Mutating a nanobody against a Streptomyces DUF6299 protein

The target was a DUF6299 domain-containing protein from Streptomyces.

Target sequence: MTETVTVDAPARLAADGNVTVSGTYRCADSKGPTFVSSSIGQKDSTNRYAIGGTVAECDGKVHRWENKSKPAPATLKRGKADVEATIVELRPMEGLGGLPLPHFHAALKKNVTLSKA

Starting nanobody, numbered sequentially along the chain: QVQLVESGGGLVQAGGSLKVSCAASGRTSSIYVMAWFRQAPGKEREFVSGIDRDGSTYYADSVKGRFTISRDNTKNTVSLQMDSLKPEDTAVYYCAALDLAEVVLGGGRGFSYWGQGTQVTVSS

The two are predicted to dock like this:
């Protein structure tokens, strides 16, 4: 079974500065808390901004995710952007006494347009 | 950024006890795990103990029952109480922090911040 995460082509920038990114995901065999995490950047900026998170259900089925945050400082503008989305589990590691560490199920980096919400 | 500073290392006789501490400063709000690793000469760095944001504690099999990790949230300090010390516990002990913001932004998959280390020597 192939684990995947996708990013919808337009990301949204609201007048109040909130950024929304979204897509689909599919994962399986998760042992700890698992999330769809995302970040956004623009080439005129050296900064990337984390945009929320969605709790992931890793049941082998396709689900939608949607992350929304207001980055601070709010310097994002409409236009070209890139989004990175990942499915990240905090997986208990047996050899470390169960210490939860990041485990990546899938990742995608995609160029999108940051559009008026 | 985050700075980690260890203290409390030293020389102790086998069977004795020692406490090492790690003070975290800077932007600590996204730290998910603080942990102790150790490295003896000629050996790979190995996990010793960790504590997560929820207060759950974790131990390598080799130290379980002898070492106790604790956290003082008011001081951003994590401590490792080491009892019943053995010569094989001799190592440089490193404090490390896993920062979820660094994971999300693509900066790394593991512990982002490390202290300088503190020497623990257990004589027979």
């Amino acid at each position: 079974m192939t684990e995947t995460v996708t990013v919808d082509a337009p990301a949204r920038l609201a007048a109040d500065g909130n950024v929304t990114v979204s897509g689909t995901y599919r994962c399986a065999d998760s042992k700890g808390p698992t999330f769809v995490s995302s970040s956004i950047g623009q080439k005129d900026s050296t900064n990337r901004y984390a945009i929320g998170g969605t709790v992931a259900e890793c049941d082998g089925k396709v689900h939608r995710w949607e992350n929304k945050s207001k980055p601070a400082p709010a310097t994002l503008k409409r236009g070209k952007a890139d989004v990175e989305a990942t499915i990240v589990e905090l997986r208990p590691m047996e050899g470390l006494g169960g210490l939860p560490l990041p485990h990546f199920h899938a990742a995608l980096k995609k160029n999108v347009t940051l559009s008026k919400a | 950024q985050v700075q980690l500073v260890e203290s409390g290392g030293g020389l102790v006789q086998a069977g004795g006890s020692l406490k090492v501490s790690c003070a975290a400063s800077g932007r600590t709000s996204s730290i998910y795990v603080m942990a102790w690793f150790r490295q003896a000469p000629g050996k790979e760095r190995e996990f010793v103990s960790g504590i997560d944001r929820d207060g759950s504690t974790y131990y390598a099999d080799s130290v379980k029952g002898r070492f106790t990790i604790s956290r003082d949230n008011t001081k951003n300090t994590v401590s490792l109480q080491m009892d019943s010390l053995k010569p094989e516990d001799t190592a440089v002990y490193y404090c490390a922090a896993l920062d979820l913001a660094e994971v999300v932004l693509g900066g790394g998959r593991g512990f982002s911040y490390w202290g300088q280390g503190t020497q623990v020597t257990v004589s027979s």

All structures and binding outcomes here were computed by a structure prediction model, and none was measured experimentally.

The first variant, G50→N/D52→G/R109→K, was predicted to bind far more weakly than the starting design, the initial reference. In that design, CDR2 residues G50 and D52 grazed target L99 and P100, and R109 in CDR3 rested on target F104. The variant could not be placed reliably, so no single mutation could be blamed.

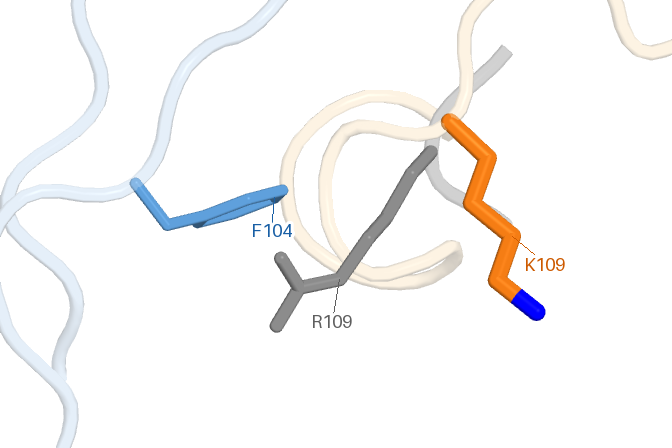
R109→K near target F104, overlaid on the reference pose, with the old side chain gray, the new one orange and target residues blue. Here and below, any dashes link polar atoms that lie close in one sampled model; the text follows the consensus of the predictions, so the two can differ.

D52→W/Y58→S/L105→M also sharply reduced predicted binding, leaving no dependable pose. Binder Y58 in CDR2 had covered target G98, L99 and P100, and binder L105 in CDR3 had lain against target R48, Y49 and A50. Serine cannot cover as much surface as a ring, which may have mattered, as may the added bulk at 52.

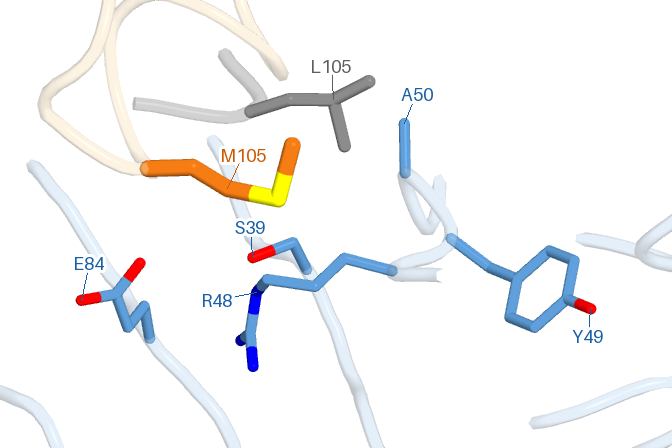
L105→M with target R48, Y49 and A50.

With Y32→I/L98→G, predicted affinity fell steeply. Y32 in CDR1 had contacted target L90 and P100, and L98 in CDR3 had met target P102. The binding mode became uncertain, but shrinking both side chains plausibly removed useful nonpolar packing.

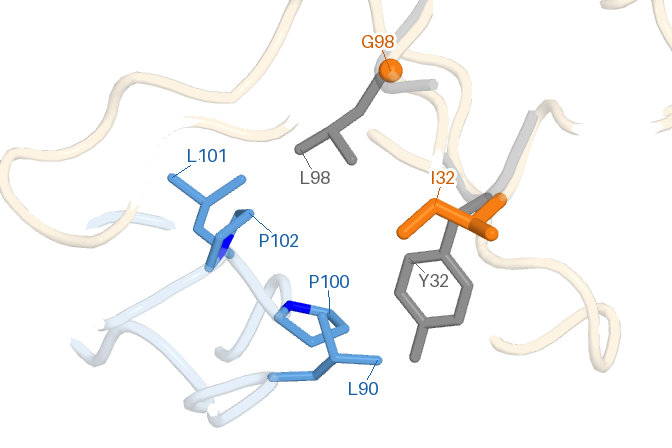
Y32→I/L98→G overlaid on the reference pose, near target L90, P100 and P102.

L105→M/G108→M/F111→L, all in CDR3, was predicted to strengthen binding and became the reference. Binder M108 brushed target P102 and F104, where glycine had made no steady contact. Binder M105 kept target R48 and A50 but lost Y49, while binder L111 kept target L101 but lost L99. These contacts did not clearly explain the gain.

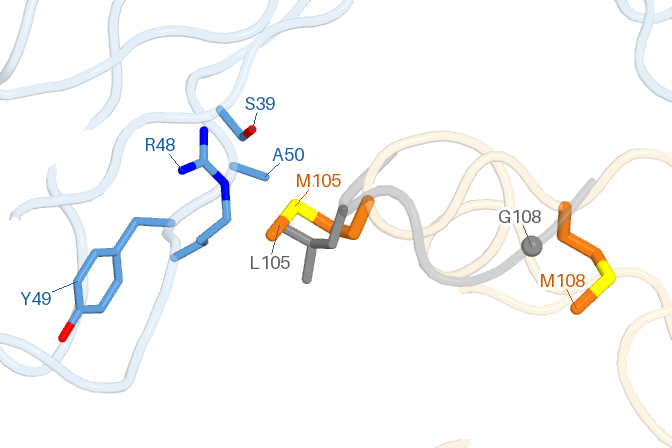
L105→M/G108→M with target S39, R48, Y49 and A50.

Y58→K/V104→L/M105→T/L111→V was computed to be highly unfavorable, and its pose was unresolved. In the reference, binder Y58 spanned target G97 to P100 and binder V104 sat on target S37. A charged lysine seemed a poor match for the nonpolar patch under the tyrosine, though the three CDR3 mutations could also have contributed.

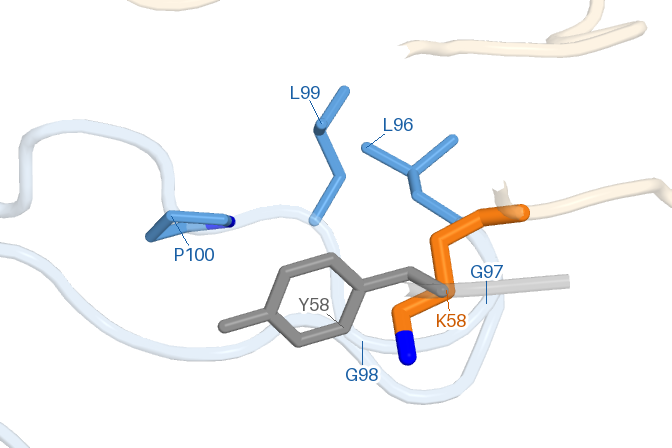
Y58→K with target L96 to P100.

Predicted binding was reduced by V33→L/M34→T/M105→A/R109→G. Binder A105 no longer reached target R48 and A50, and binder G109 only skimmed target P102 and F104. In CDR1, L33 held target L99 and P100 as valine had, and position 34 stayed out of contact. The two CDR3 truncations were the likelier cause, even though binder V103 picked up target V88.

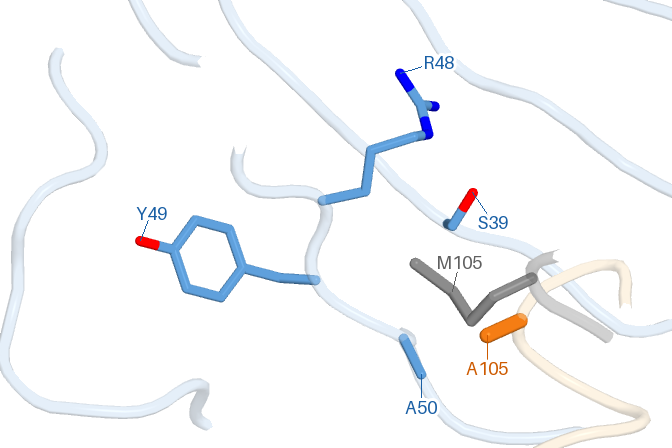
M105→A with target R48, Y49 and A50.

Y32→V/V33→F/Y58→F/G110→Y was predicted to weaken binding greatly and gave no trustworthy pose. Binder positions 32, 33 and 58 had all shared target P100, while binder G110 had no steady partner. Reshaping that cluster may have spoiled its fit, but this variant could not show whether the tyrosine hydroxyl at 58 mattered.

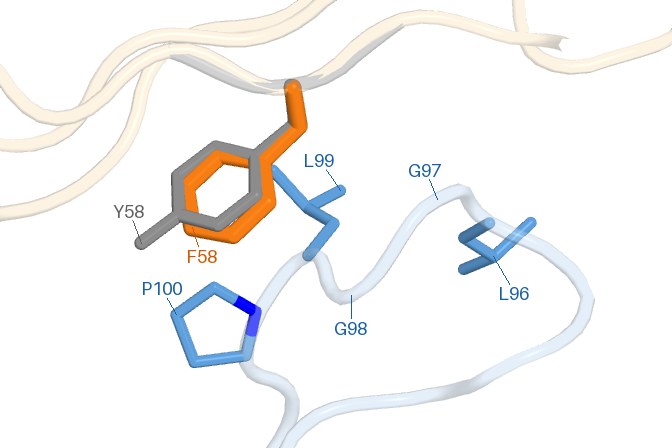
Y58→F overlaid on the reference pose, beside target L96 to P100.

Predicted affinity rose with A101→M/M105→L/G107→Y/R109→V, which was carried forward as the reference. Where glycine had only grazed target F104, binder Y107 lay against target T86 and F104 and hydrogen-bonded to target E84. Binder M101 gained target A50, binder V109 retained target F104, and the restored L105 made only light contacts. The added surface at 101 and 107 probably helped, though neither mutation was tested alone.

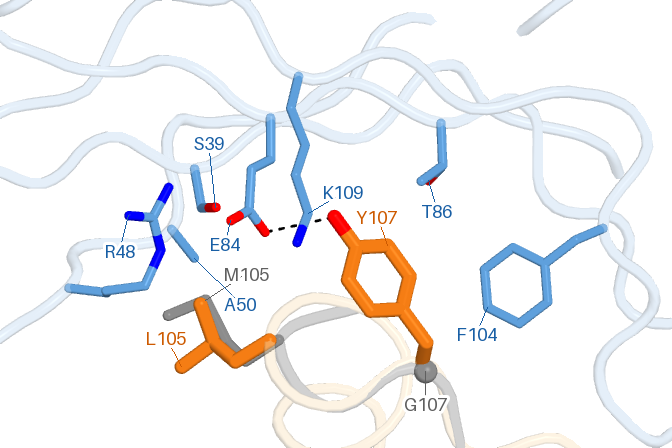
M105→L/G107→Y with target R48, A50, E84, T86 and F104.

G106→R/Y107→W was predicted to bind more tightly again and took over as the reference. Binder W107 gave up the hydrogen bond but spread across target E84, T86, F104, A107 and K109, and binder V104 gained target A50. Binder R106 made no steady contact. The broad indole ring, well suited to lying across strands, was the likelier source of the gain, although an effect of arginine on loop shape remained possible.

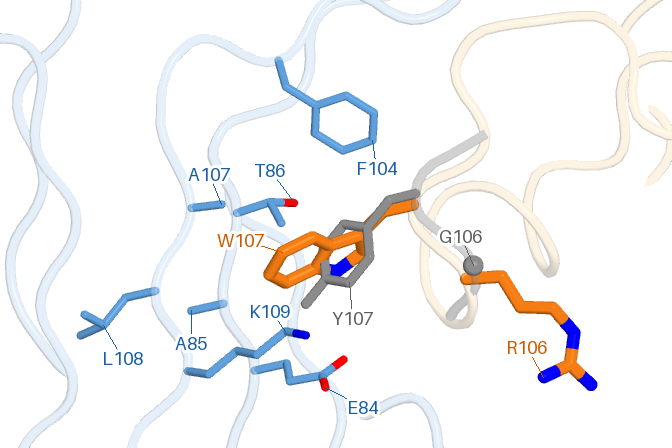
Y107→W/G106→R with target E84, T86, F104, A107 and K109.

M34→T/W107→Y/M108→L/V109→G lowered predicted affinity. Binder Y107 recovered the hydrogen bond to target E84 but lost target A107 and K109. Binder G109 only brushed target F104 and its neighbors, and binder V104 lost target A50. Contacts at binder 34 and 108 were unchanged. The hydrogen bond apparently did not compensate for the lost packing.

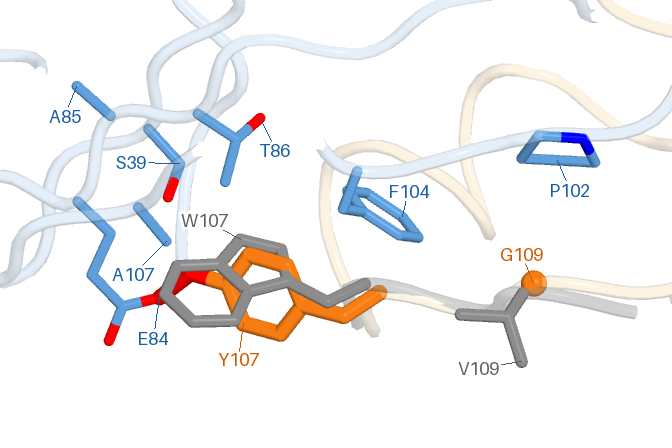
W107→Y/V109→G with target E84, T86, F104 and A107.

For V104→W/L111→Y, the prediction was much weaker binding. Binder Y111 added target L99 and a hydrogen bond to the backbone of target P100, while binder W104 kept target S37 but lost A50. In CDR1, Y32 came off target P100 and V33 off target L99. The larger rings may have nudged the nanobody out of its seat.

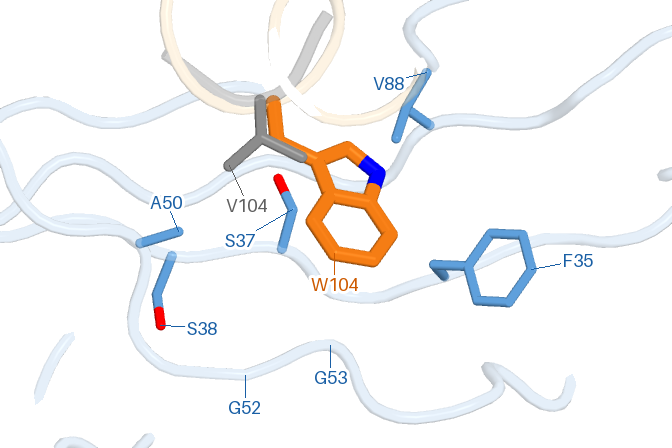
V104→W with target S37, A50 and V88.

D52→V/L100→W/L105→Y/W107→T was computed to be strongly unfavorable. Binder V52 settled on target P100, binder W100 added target V88 to its L90 contact, and binder Y105 hydrogen-bonded to the backbone of target R48 and A50. However, binder T107 touched nothing steadily, binder Y32 and V33 both lost target P100, and binder V104 lost target S37. Those losses seemingly outweighed the new contacts.

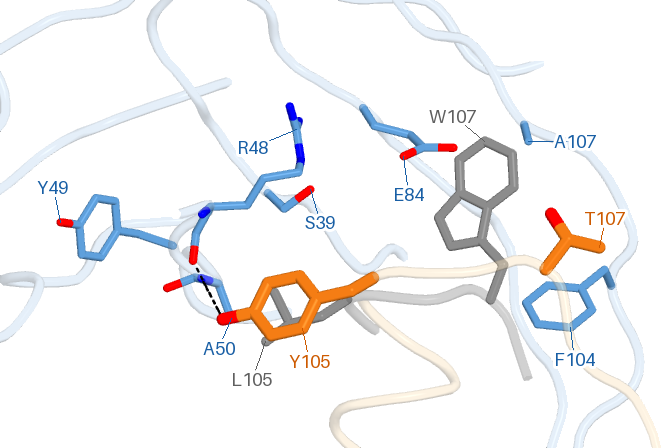
L105→Y/W107→T with target R48, Y49, A50, E84 and F104.

Predicted binding dropped heavily with L105→G/W107→F. Binder G105 had no side chain to offer target R48 and A50. Binder F107 still covered target T86, F104 and A107 but missed E84 and K109. Both sites lost contact, so the cost could not be divided between them.

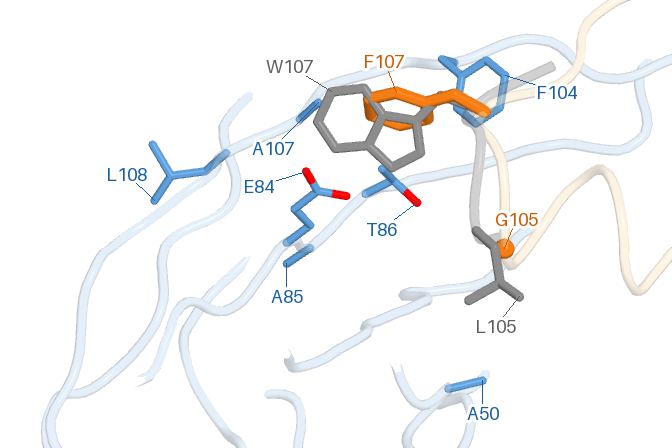
W107→F/L105→G with target A50, E84, T86, F104 and A107.

Y58→R/L100→V/V104→A was predicted to weaken binding. Binder R58 hydrogen-bonded to the backbone of target G98 but let go of target P100. The shorter binder V100 only grazed target L90, and binder A104 loosened on target S37 and A50. New contacts elsewhere, including binder A35 on target L99, apparently fell short of replacing that packing.

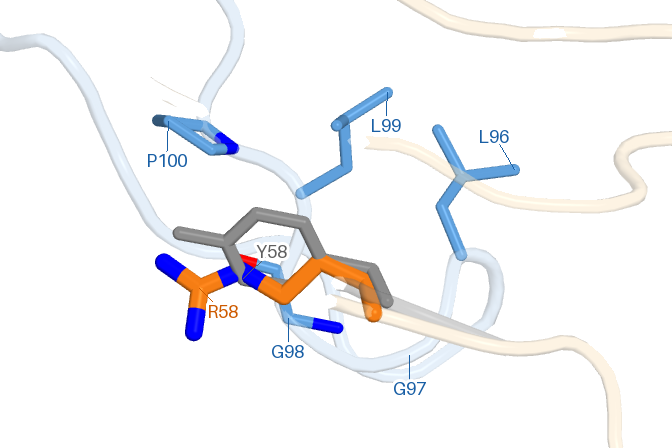
Y58→R with target G97, G98, L99 and P100.

V33→Y/V104→D/L105→G/S112→I was predicted to bind far more weakly, with no credible pose. It put a large ring where binder V33 had met target L99 and P100, a charge where binder V104 had met target S37 and A50, and removed the leucine side chain at 105. Any of these could have hurt. Binder S112 had been out of contact.

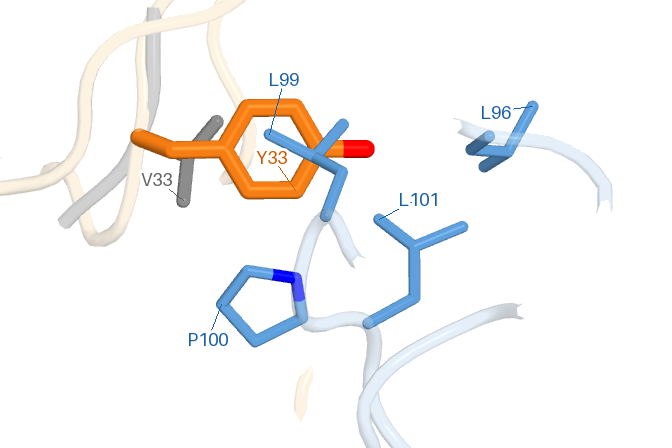
V33→Y overlaid on the reference pose, near target L99 and P100.

With L105→V/W107→M, predicted affinity fell. Binder V105 made only glancing contact with target R48, A50 and E84, and binder M107 kept just target T86 and F104. Both replacements were still hydrophobic, which suggested that reach and shape mattered too.

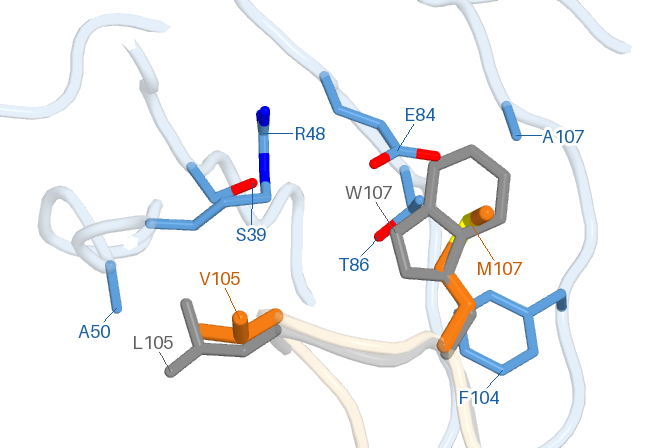
W107→M/L105→V with target R48, A50, E84, T86 and F104.

D52→T/V103→A greatly reduced predicted binding. Binder A103 scarcely reached target P102 and F104, where valine had packed. Binder T52 moved onto target P100 as binder V33 lost it, and binder V104 shifted from target S37 and A50 to V88. Either mutation might have caused this rearrangement.

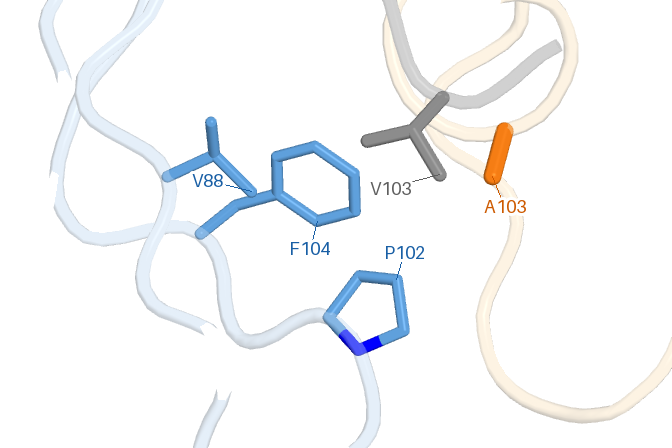
V103→A with target V88, P102 and F104.

The best design overall was the G106→R/Y107→W variant, predicted to bind far more tightly than the start, with a confidently modelled interface. Its accumulated mutations were A101→M/G106→R/G107→W/G108→M/R109→V/F111→L, all in CDR3.

Final sequence: QVQLVESGGGLVQAGGSLKVSCAASGRTSSIYVMAWFRQAPGKEREFVSGIDRDGSTYYADSVKGRFTISRDNTKNTVSLQMDSLKPEDTAVYYCAALDLMEVVLRWMVGLSYWGQGTQVTVSS

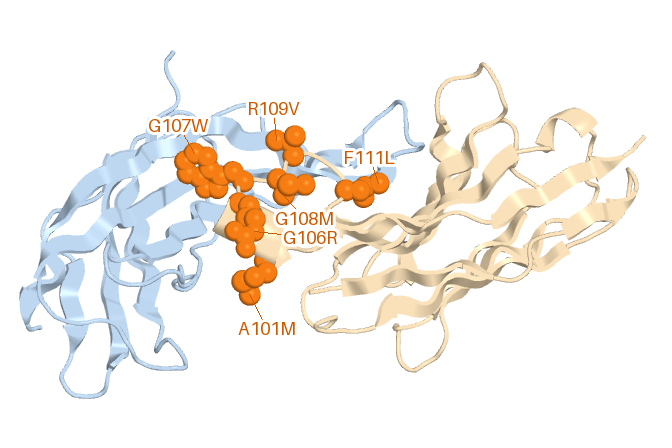
The final complex, with the target pale blue, the binder pale orange and side chains that differ from the start as orange spheres.

For this target, the predictions favored broad, mostly nonpolar packing. Target L90 and L96 to P100 were covered by aromatic side chains at binder Y32, F47 and Y58, along with a compact V33 and L100. Target L101, P102 and F104 suited the aliphatic binder residues L98, V103, V109 and L111. Binder 104 did best as a valine against target S37 and A50, and binder 105 with a leucine or methionine long enough to reach target R48 and A50. At binder 107, the favored residue was tryptophan, spanning target E84, T86, F104, A107 and K109.

The predictions argued against shrinking W107, cutting binder 103, 105 or 109 down to alanine or glycine, or trading packing for an extra hydrogen bond. Every variant that altered binder Y32, V33, D52, Y58 or V104 was also predicted to bind more weakly. Those mutations always came with others, so these positions call for caution without being proven essential.